Designing a nanobody against a MoaD/ThiS family protein

The target is a MoaD/ThiS family protein from Bacteroidota.

Target sequence: MSVSVHYHGILADIAHRFSETYEVVSSTENLLQQLYEKYPEAKKYVFRIALNNCMISDNSKVSDGDTIDLIPPFPGG

Starting nanobody, numbered sequentially along the chain: QVQLVESGGGLVQVGGSLRLSCVVSGSTFDDSDIGWYRQAPGKRREMVADILPDFKAFYAGSVKGRFTISRDNAKKTSYLQMNNVKPEDTGVYYCRLGNDDGYWGQGTQVTVSS

This is the structural model for those sequences.
């Protein structure tokens, strides 16, 4: 199973990359758990989640080949 | 002073197409998110589409595959191409510059008729 995760704004700085692949992701909540374990500093920030370019607000099922974008508020300000 | 002016709204038949425009003045458009929201009578304003400074676009599930957001930084303009419209797409459409303390336009009415 392969899920592409794309980091935007401050999250890309925290991860030192714009994207990476997660191998076992059952849901968007599960992804957030894995994210926080790998990058604890991400817990400090509010961000939106898109699943296959669709903005989501609830925990959503994730399937093989899905793309997830993690989008913090627009910087500056 | 930052101003956002929406245009292109009107009456459109179910299954038809309409293109909305949002012209921004008084700001550095290029480094801001710009998005489209809509409000139907009796409902809360909802996100429709958002486009980032790097041109990556995101959509509400109800419009994905039917609507396309774009931006022209040289003209400080965002477009919302609405295809295969449905009665549920009826509402006032607003553009927004920025996420948090962002700026809003006054809106343009879209009415989908059968």
């Amino acid at each position: 199973m392969s899920v592409s995760v794309h980091y935007h704004g401050i999250l890309a700085d925290i991860a030192h990359r714009f994207s990476e692949t997660y191998e076992v992701v059952s849901s968007t909540e599960n992804l957030l758990q894995q994210l926080y374990e790998k990058y604890p500093e991400a817990k400090k920030y509010v961000f939106r989640i898109a699943l296959n370019n669709c903005m989501i607000s609830d925990n959503s099922k994730v399937s093989d080949g899905d793309t997830i974008d993690l989008i913090p508020p627009f910087p500056g300000g | 002073q930052v101003q956002l002016v929406e245009s292109g709204g009107g009456l459109v038949q179910v299954g038809g197409s309409l293109r909305l425009s949002c012209v921004v003045s008084g700001s550095t458009f290029d480094d801001s998110d710009i998005g489209w929201y809509r409000q139907a009578p009796g409902k809360r304003r909802e996100m429709v589409a958002d486009i980032l400074p790097d041109f990556k676009a995101f959509y509400a599930g109800s419009v994905k595959g039917r609507f396309t957001i774009s931006r022209d930084n040289a003209k400080k303009t965002s477009y919302l191409q609405m295809n295969n419209v449905k009665p549920e797409d009826t509402g006032v459409y607003y553009c927004r510059l920025g996420n948090d303390d962002g700026y809003w336009g006054q809106g343009t009415q879209v009415t989908v008729s059968s």

All structures and binding outcomes here are computed predictions, not laboratory measurements.

Q: What does Asp31→Gly do in the nanobody's CDR1 loop?

A: The mutant is predicted to bind more tightly and becomes the parent, the design that further swaps build on. Asp31 has no steady contact, and Gly31 only grazes target Phe74. The gains lie elsewhere: binder Ser32 and Asn99 hydrogen-bond to the backbones of target Pro75 and Phe74, respectively, and binder Asp100 rests against that proline. Glycine's flexibility may let the loops settle closer.

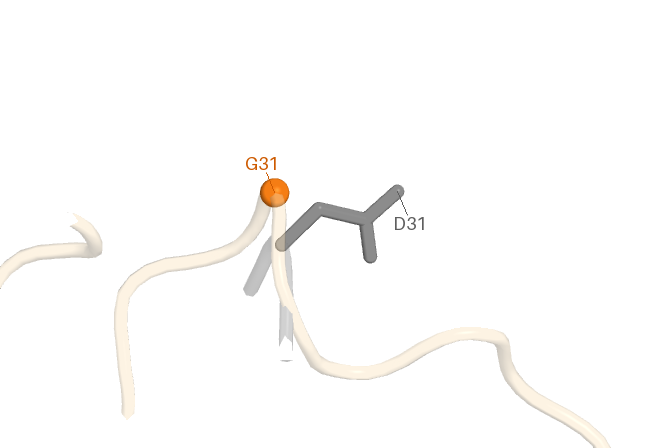
Asp31→Gly, with the old side chain gray and the new orange; target residues, blue in close-ups, are too distant to appear here. Each close-up shows one of several predicted models, with close polar atoms joined by dashes; some don't hold up in repeat predictions, and the text doesn't count them.

Q: What about Ser32→Ile in CDR1, with Asp50→Val and Phe58→Asp in CDR2?

A: Predicted binding is far weaker, so the parent stays. The swaps remove Ser32's hydroxyl, Asp50's salt bridge to target Arg48, and the Phe58 ring that lies across target Ala50, Asn53, Met55, Asp69 and Ile71. The mutant cannot be placed reliably, and no single swap can be blamed.

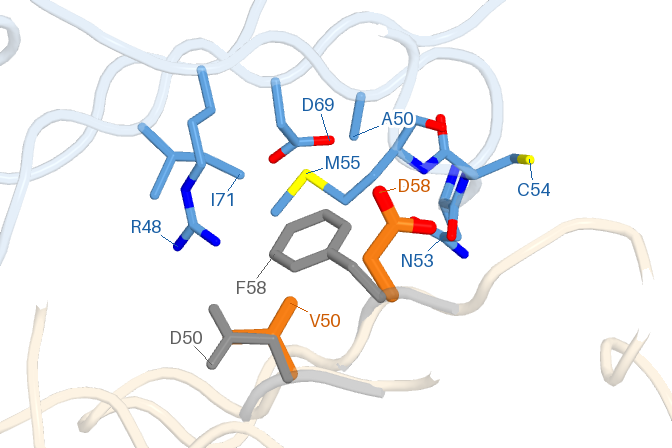
Phe58→Asp and Asp50→Val, laid onto the parent's pose near target Arg48, Met55, Asp69 and Ile71.

Q: How do Gly98→Ala, Asn99→Asp and Asp100→Gly fare together in CDR3?

A: This mutant is predicted to bind more weakly and is dropped. In the parent, these residues follow the target's tail from Pro73 to Gly76, with Asn99 and Asp100 hydrogen-bonding to its backbone. The swaps may reshape the loop, though the new arrangement is uncertain.

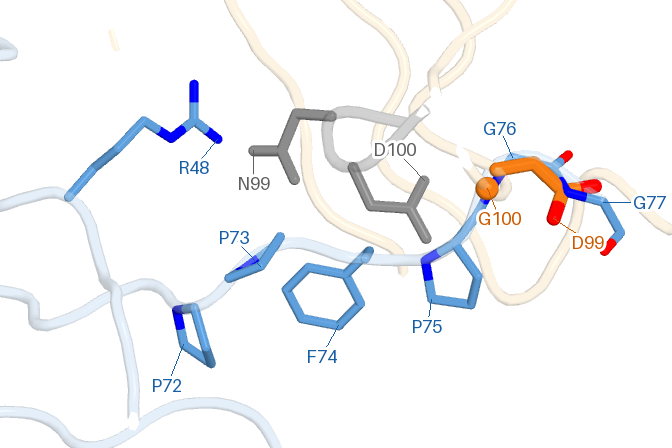
Asp100→Gly and Asn99→Asp, laid onto the parent's pose beside target Arg48 and Pro72 through Gly77.

Q: And Gly98→Ala alone?

A: It is predicted to bind far more weakly. Gly98 lightly brushes target Phe74, Pro75 and Gly76, whereas the mutant finds no dependable position. With the parent's other residues around it, an added methyl may crowd the tail or bend the loop.

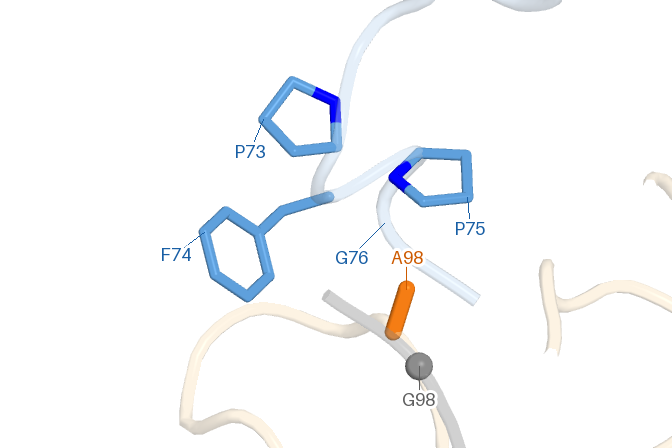
Gly98→Ala beside target Pro73 through Gly76.

Q: What happens with Asp50→Tyr in CDR2?

A: The prediction is weaker binding, and the parent stands. Neutral, bulky tyrosine cannot reproduce aspartate's salt bridge to target Arg48. That loss is a likely cause, although the mutant's own contacts are unresolved.

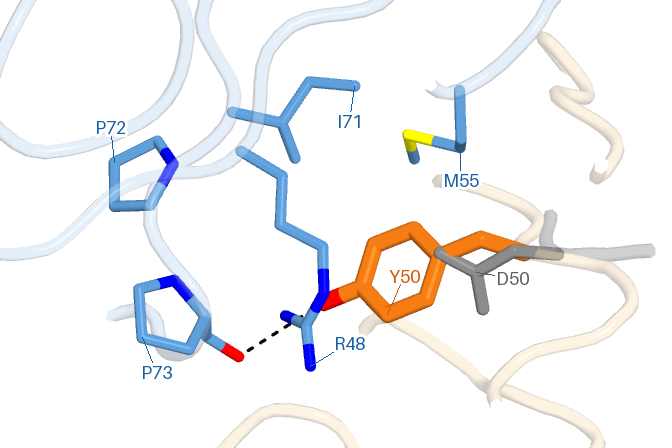
Asp50→Tyr with target Arg48, Met55 and Ile71.

Q: What comes of Ser27→Phe in CDR1, plus Asp50→Val and Pro53→Trp in CDR2?

A: The trio is predicted to bind far more weakly and is set aside. In the parent, Ser27 hydrogen-bonds to the backbone of target Gly76, Asp50 pairs with target Arg48, and Pro53 leans on target Phe74. No trustworthy complex emerges; lost polar contacts and added bulk could both contribute.

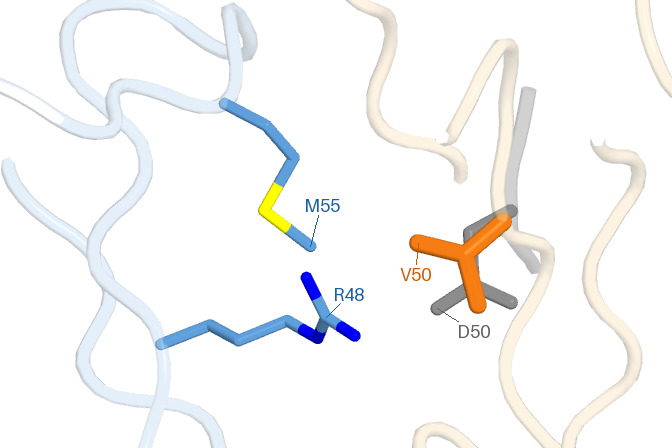
Asp50→Val with target Arg48 and Met55.

Q: How does CDR2 respond to Ala57→Pro?

A: Predicted binding weakens sharply. Ala57 only skims target Asn53, and the mutant's placement is uncertain, so contacts explain little. Proline restricts the backbone and lacks an amide hydrogen, which might distort the strand carrying binder Phe58 and Tyr59.

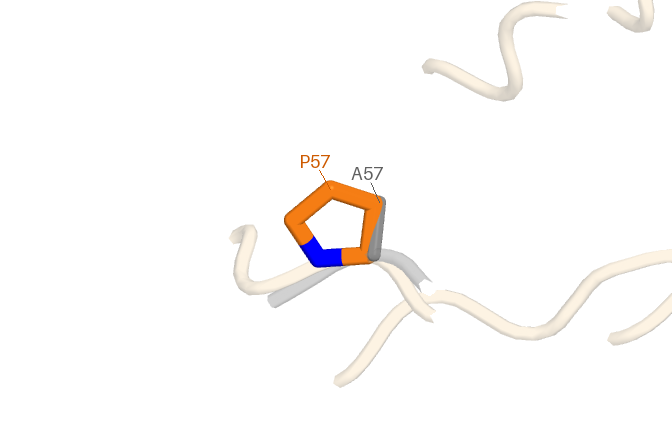
Ala57→Pro, with no target residue near enough to draw.

Q: What if CDR2 takes Asp50→Tyr, Ala57→Gly and Tyr59→Lys at once?

A: The result is predicted to bind far more weakly, with no clear docking position. The salt bridge to target Arg48 is again removed. Binder Tyr59 makes backbone-to-backbone hydrogen bonds with target Asn53 and Met55. Lysine could make those too, but the combined swaps may loosen the strand that aligns them.

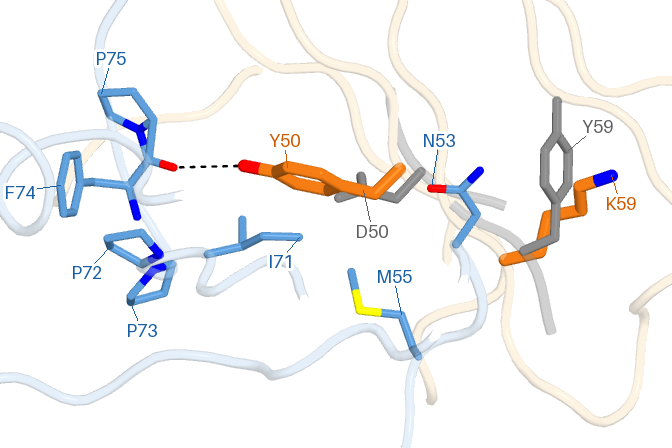
Tyr59→Lys and Asp50→Tyr with target Asn53, Met55 and Ile71 through Pro75.

Q: What about Ser32→Asn, Phe58→Leu and Leu97→Tyr, one in each CDR?

A: Much weaker binding is predicted, leaving the parent unchanged. There, Ser32 bonds to the backbone of target Pro75, Phe58 covers the patch around target Met55, and Leu97 sits against target Gly76. Leucine is hydrophobic but lacks phenylalanine's flat face, while the other swaps add bulk near the tail. The new contacts are uncertain, and these effects cannot be separated.

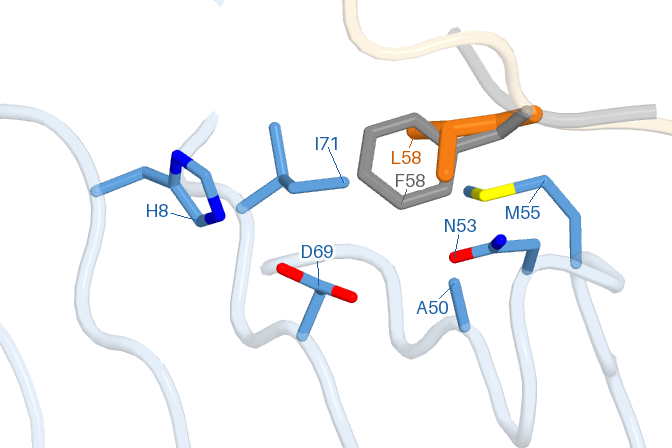
Phe58→Leu with target Ala50, Asn53, Met55, Asp69 and Ile71.

Q: What does Phe58→Lys do by itself?

A: This mutant is predicted to bind far more weakly and has no reliable fit. A flexible, charged chain replaces the ring lying on target Ala50, Met55 and Ile71. Target Asp69 offers an opposite charge nearby, but hydrophobic packing appears to matter more.

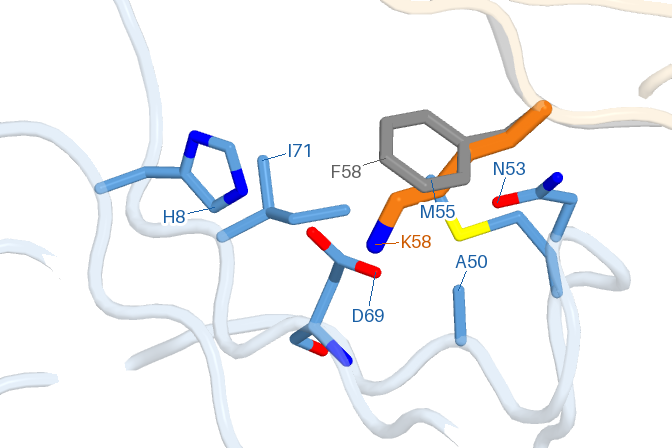
Phe58→Lys, laid onto the parent's pose among target Ala50, Met55, Asp69 and Ile71.

Q: How does Asp100→Tyr fare in CDR3?

A: It is predicted to bind more tightly and becomes the parent, keeping Gly31. Asp100 touches target Pro75 and bonds to the backbone of Gly76. Binder Tyr100 instead rests on target Pro73 and pairs backbones with Phe74. Aromatic rings often sit well against proline, which may favor this shift along the tail.

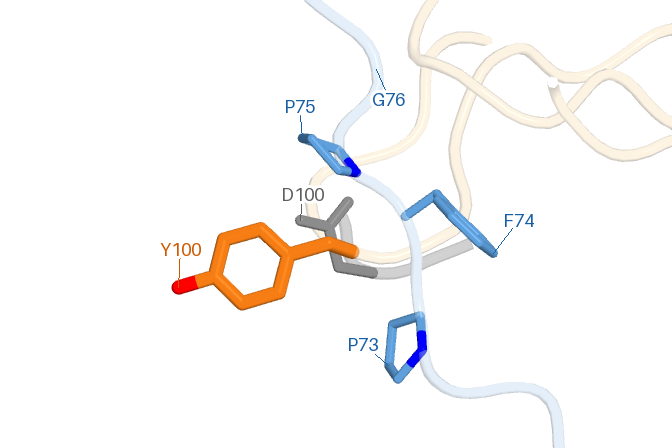
Asp100→Tyr with target Pro73 through Gly76.

Q: What follows from Ser32→Ala in CDR1?

A: Predicted binding falls steeply, and serine stays. Ser32 hydrogen-bonds to the backbones of target Pro75 and Gly76, while alanine merely brushes target Pro75 and Gly77. Binder Leu52 also loses target Phe74, and binder Leu97 loses target Gly76. In this parent, the hydroxyl seems to hold the tail in place.

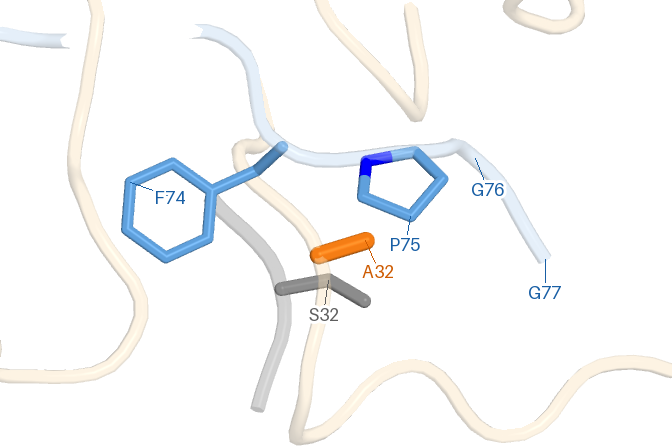
Ser32→Ala with target Phe74 through Gly77.

Q: And next door, Asp33→Phe?

A: The mutant is predicted to bind more weakly and is not kept. Phe33 retains aspartate's contact with target Phe74 but gives up its salt bridge to target Arg48. Ser32's bonds to the tail vanish too, as does Leu52's contact with target Ile71. Binder Asn99 gains contacts with target Pro72 and Phe74, apparently too little to compensate.

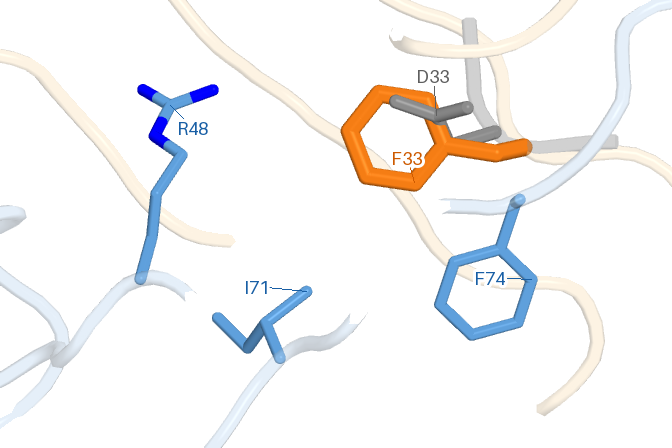
Asp33→Phe with target Arg48, Ile71 and Phe74.

Q: What does Gly102→Phe do in CDR3?

A: Predicted binding is about the same, so the parent remains. Neither residue touches the target steadily. Elsewhere, binder Tyr100 meets target Phe74 and binder Asp101 pairs backbones with target Gly76, but binder Arg96 approaches the likewise positive target Arg48. These changes may cancel.

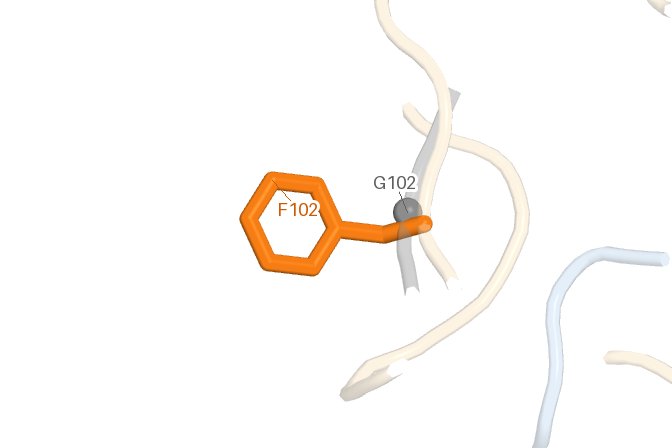
Gly102→Phe, with no target residue near enough to draw.

Q: How does Gly98→Ala fare now that the parent carries Tyr100?

A: Again it is predicted to bind far more weakly. Glycine's light touches on target Phe74 through Gly76 give way to an uncertain complex. Tyr100 evidently does not suffice to accommodate the methyl.

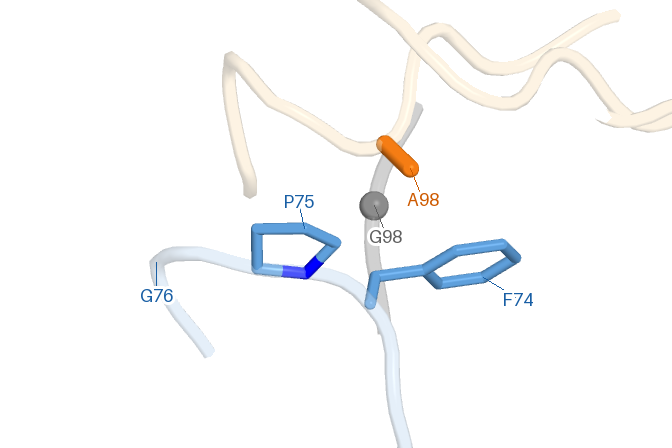
Gly98→Ala with target Phe74, Pro75 and Gly76.

Q: What if Asp33→Phe, Gly98→Ala and Gly102→Phe come together?

A: This mutant is predicted to bind far more tightly and becomes the parent. Position 33 trades its salt bridge for broad packing on target Ile71, Pro73, Phe74 and Pro75. Ala98 presses against target Phe74, which glycine only grazes, and position 102, previously out of contact, reaches target Pro73 and Phe74. Ser32's bonds to the tail and Leu52's contact with target Phe74 are lost. No swap helps alone, so they probably cooperate, forming a hydrophobic surface that holds the tail by its rings.

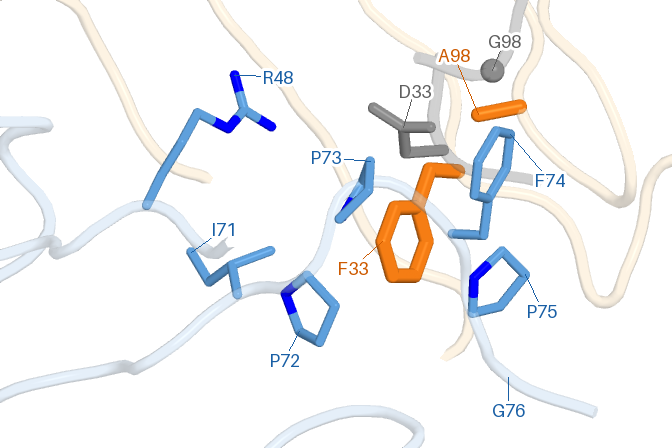
Asp33→Phe and Gly98→Ala with target Arg48 and Ile71 through Gly76.

That mutant is the best overall, predicted to bind far more tightly than the start, with a confidently modelled interface. It carries Asp31→Gly, Asp33→Phe, Gly98→Ala, Asp100→Tyr and Gly102→Phe.

Final sequence: QVQLVESGGGLVQVGGSLRLSCVVSGSTFDGSFIGWYRQAPGKRREMVADILPDFKAFYAGSVKGRFTISRDNAKKTSYLQMNNVKPEDTGVYYCRLANYDFYWGQGTQVTVSS

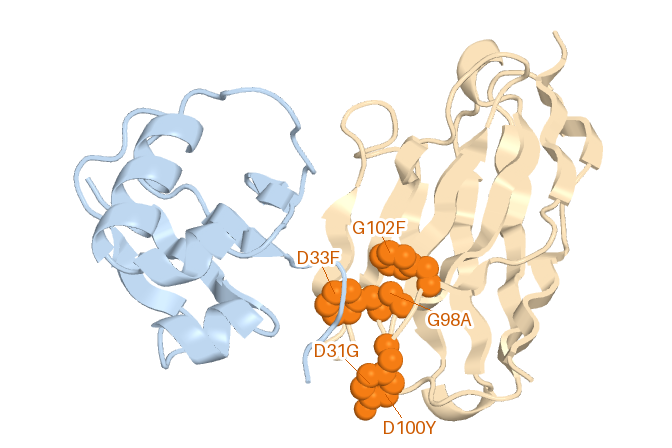
The final complex, with the target pale blue, the binder pale orange and side chains that differ from the start as orange spheres.

For this target, the predictions favor an anchor in CDR2: an aromatic ring at binder position 58 over target Ala50, Met55 and Ile71, and an acid at binder position 50 facing target Arg48. Around them, Tyr59 pairs backbones with target Asn53 and Met55, Lys56 forms a salt bridge with target Asp69, and framework Met47 touches target Met55. Lysine at 58, proline at 57 and loss of the acid at 50 are disfavored.

For the target's tail, the predictions most favor hydrophobic packing by binder Phe33, Ala98 and Phe102, introduced as a set. Without that set, they favor keeping Ser32's hydroxyl, Asp33's charge and glycine at 98.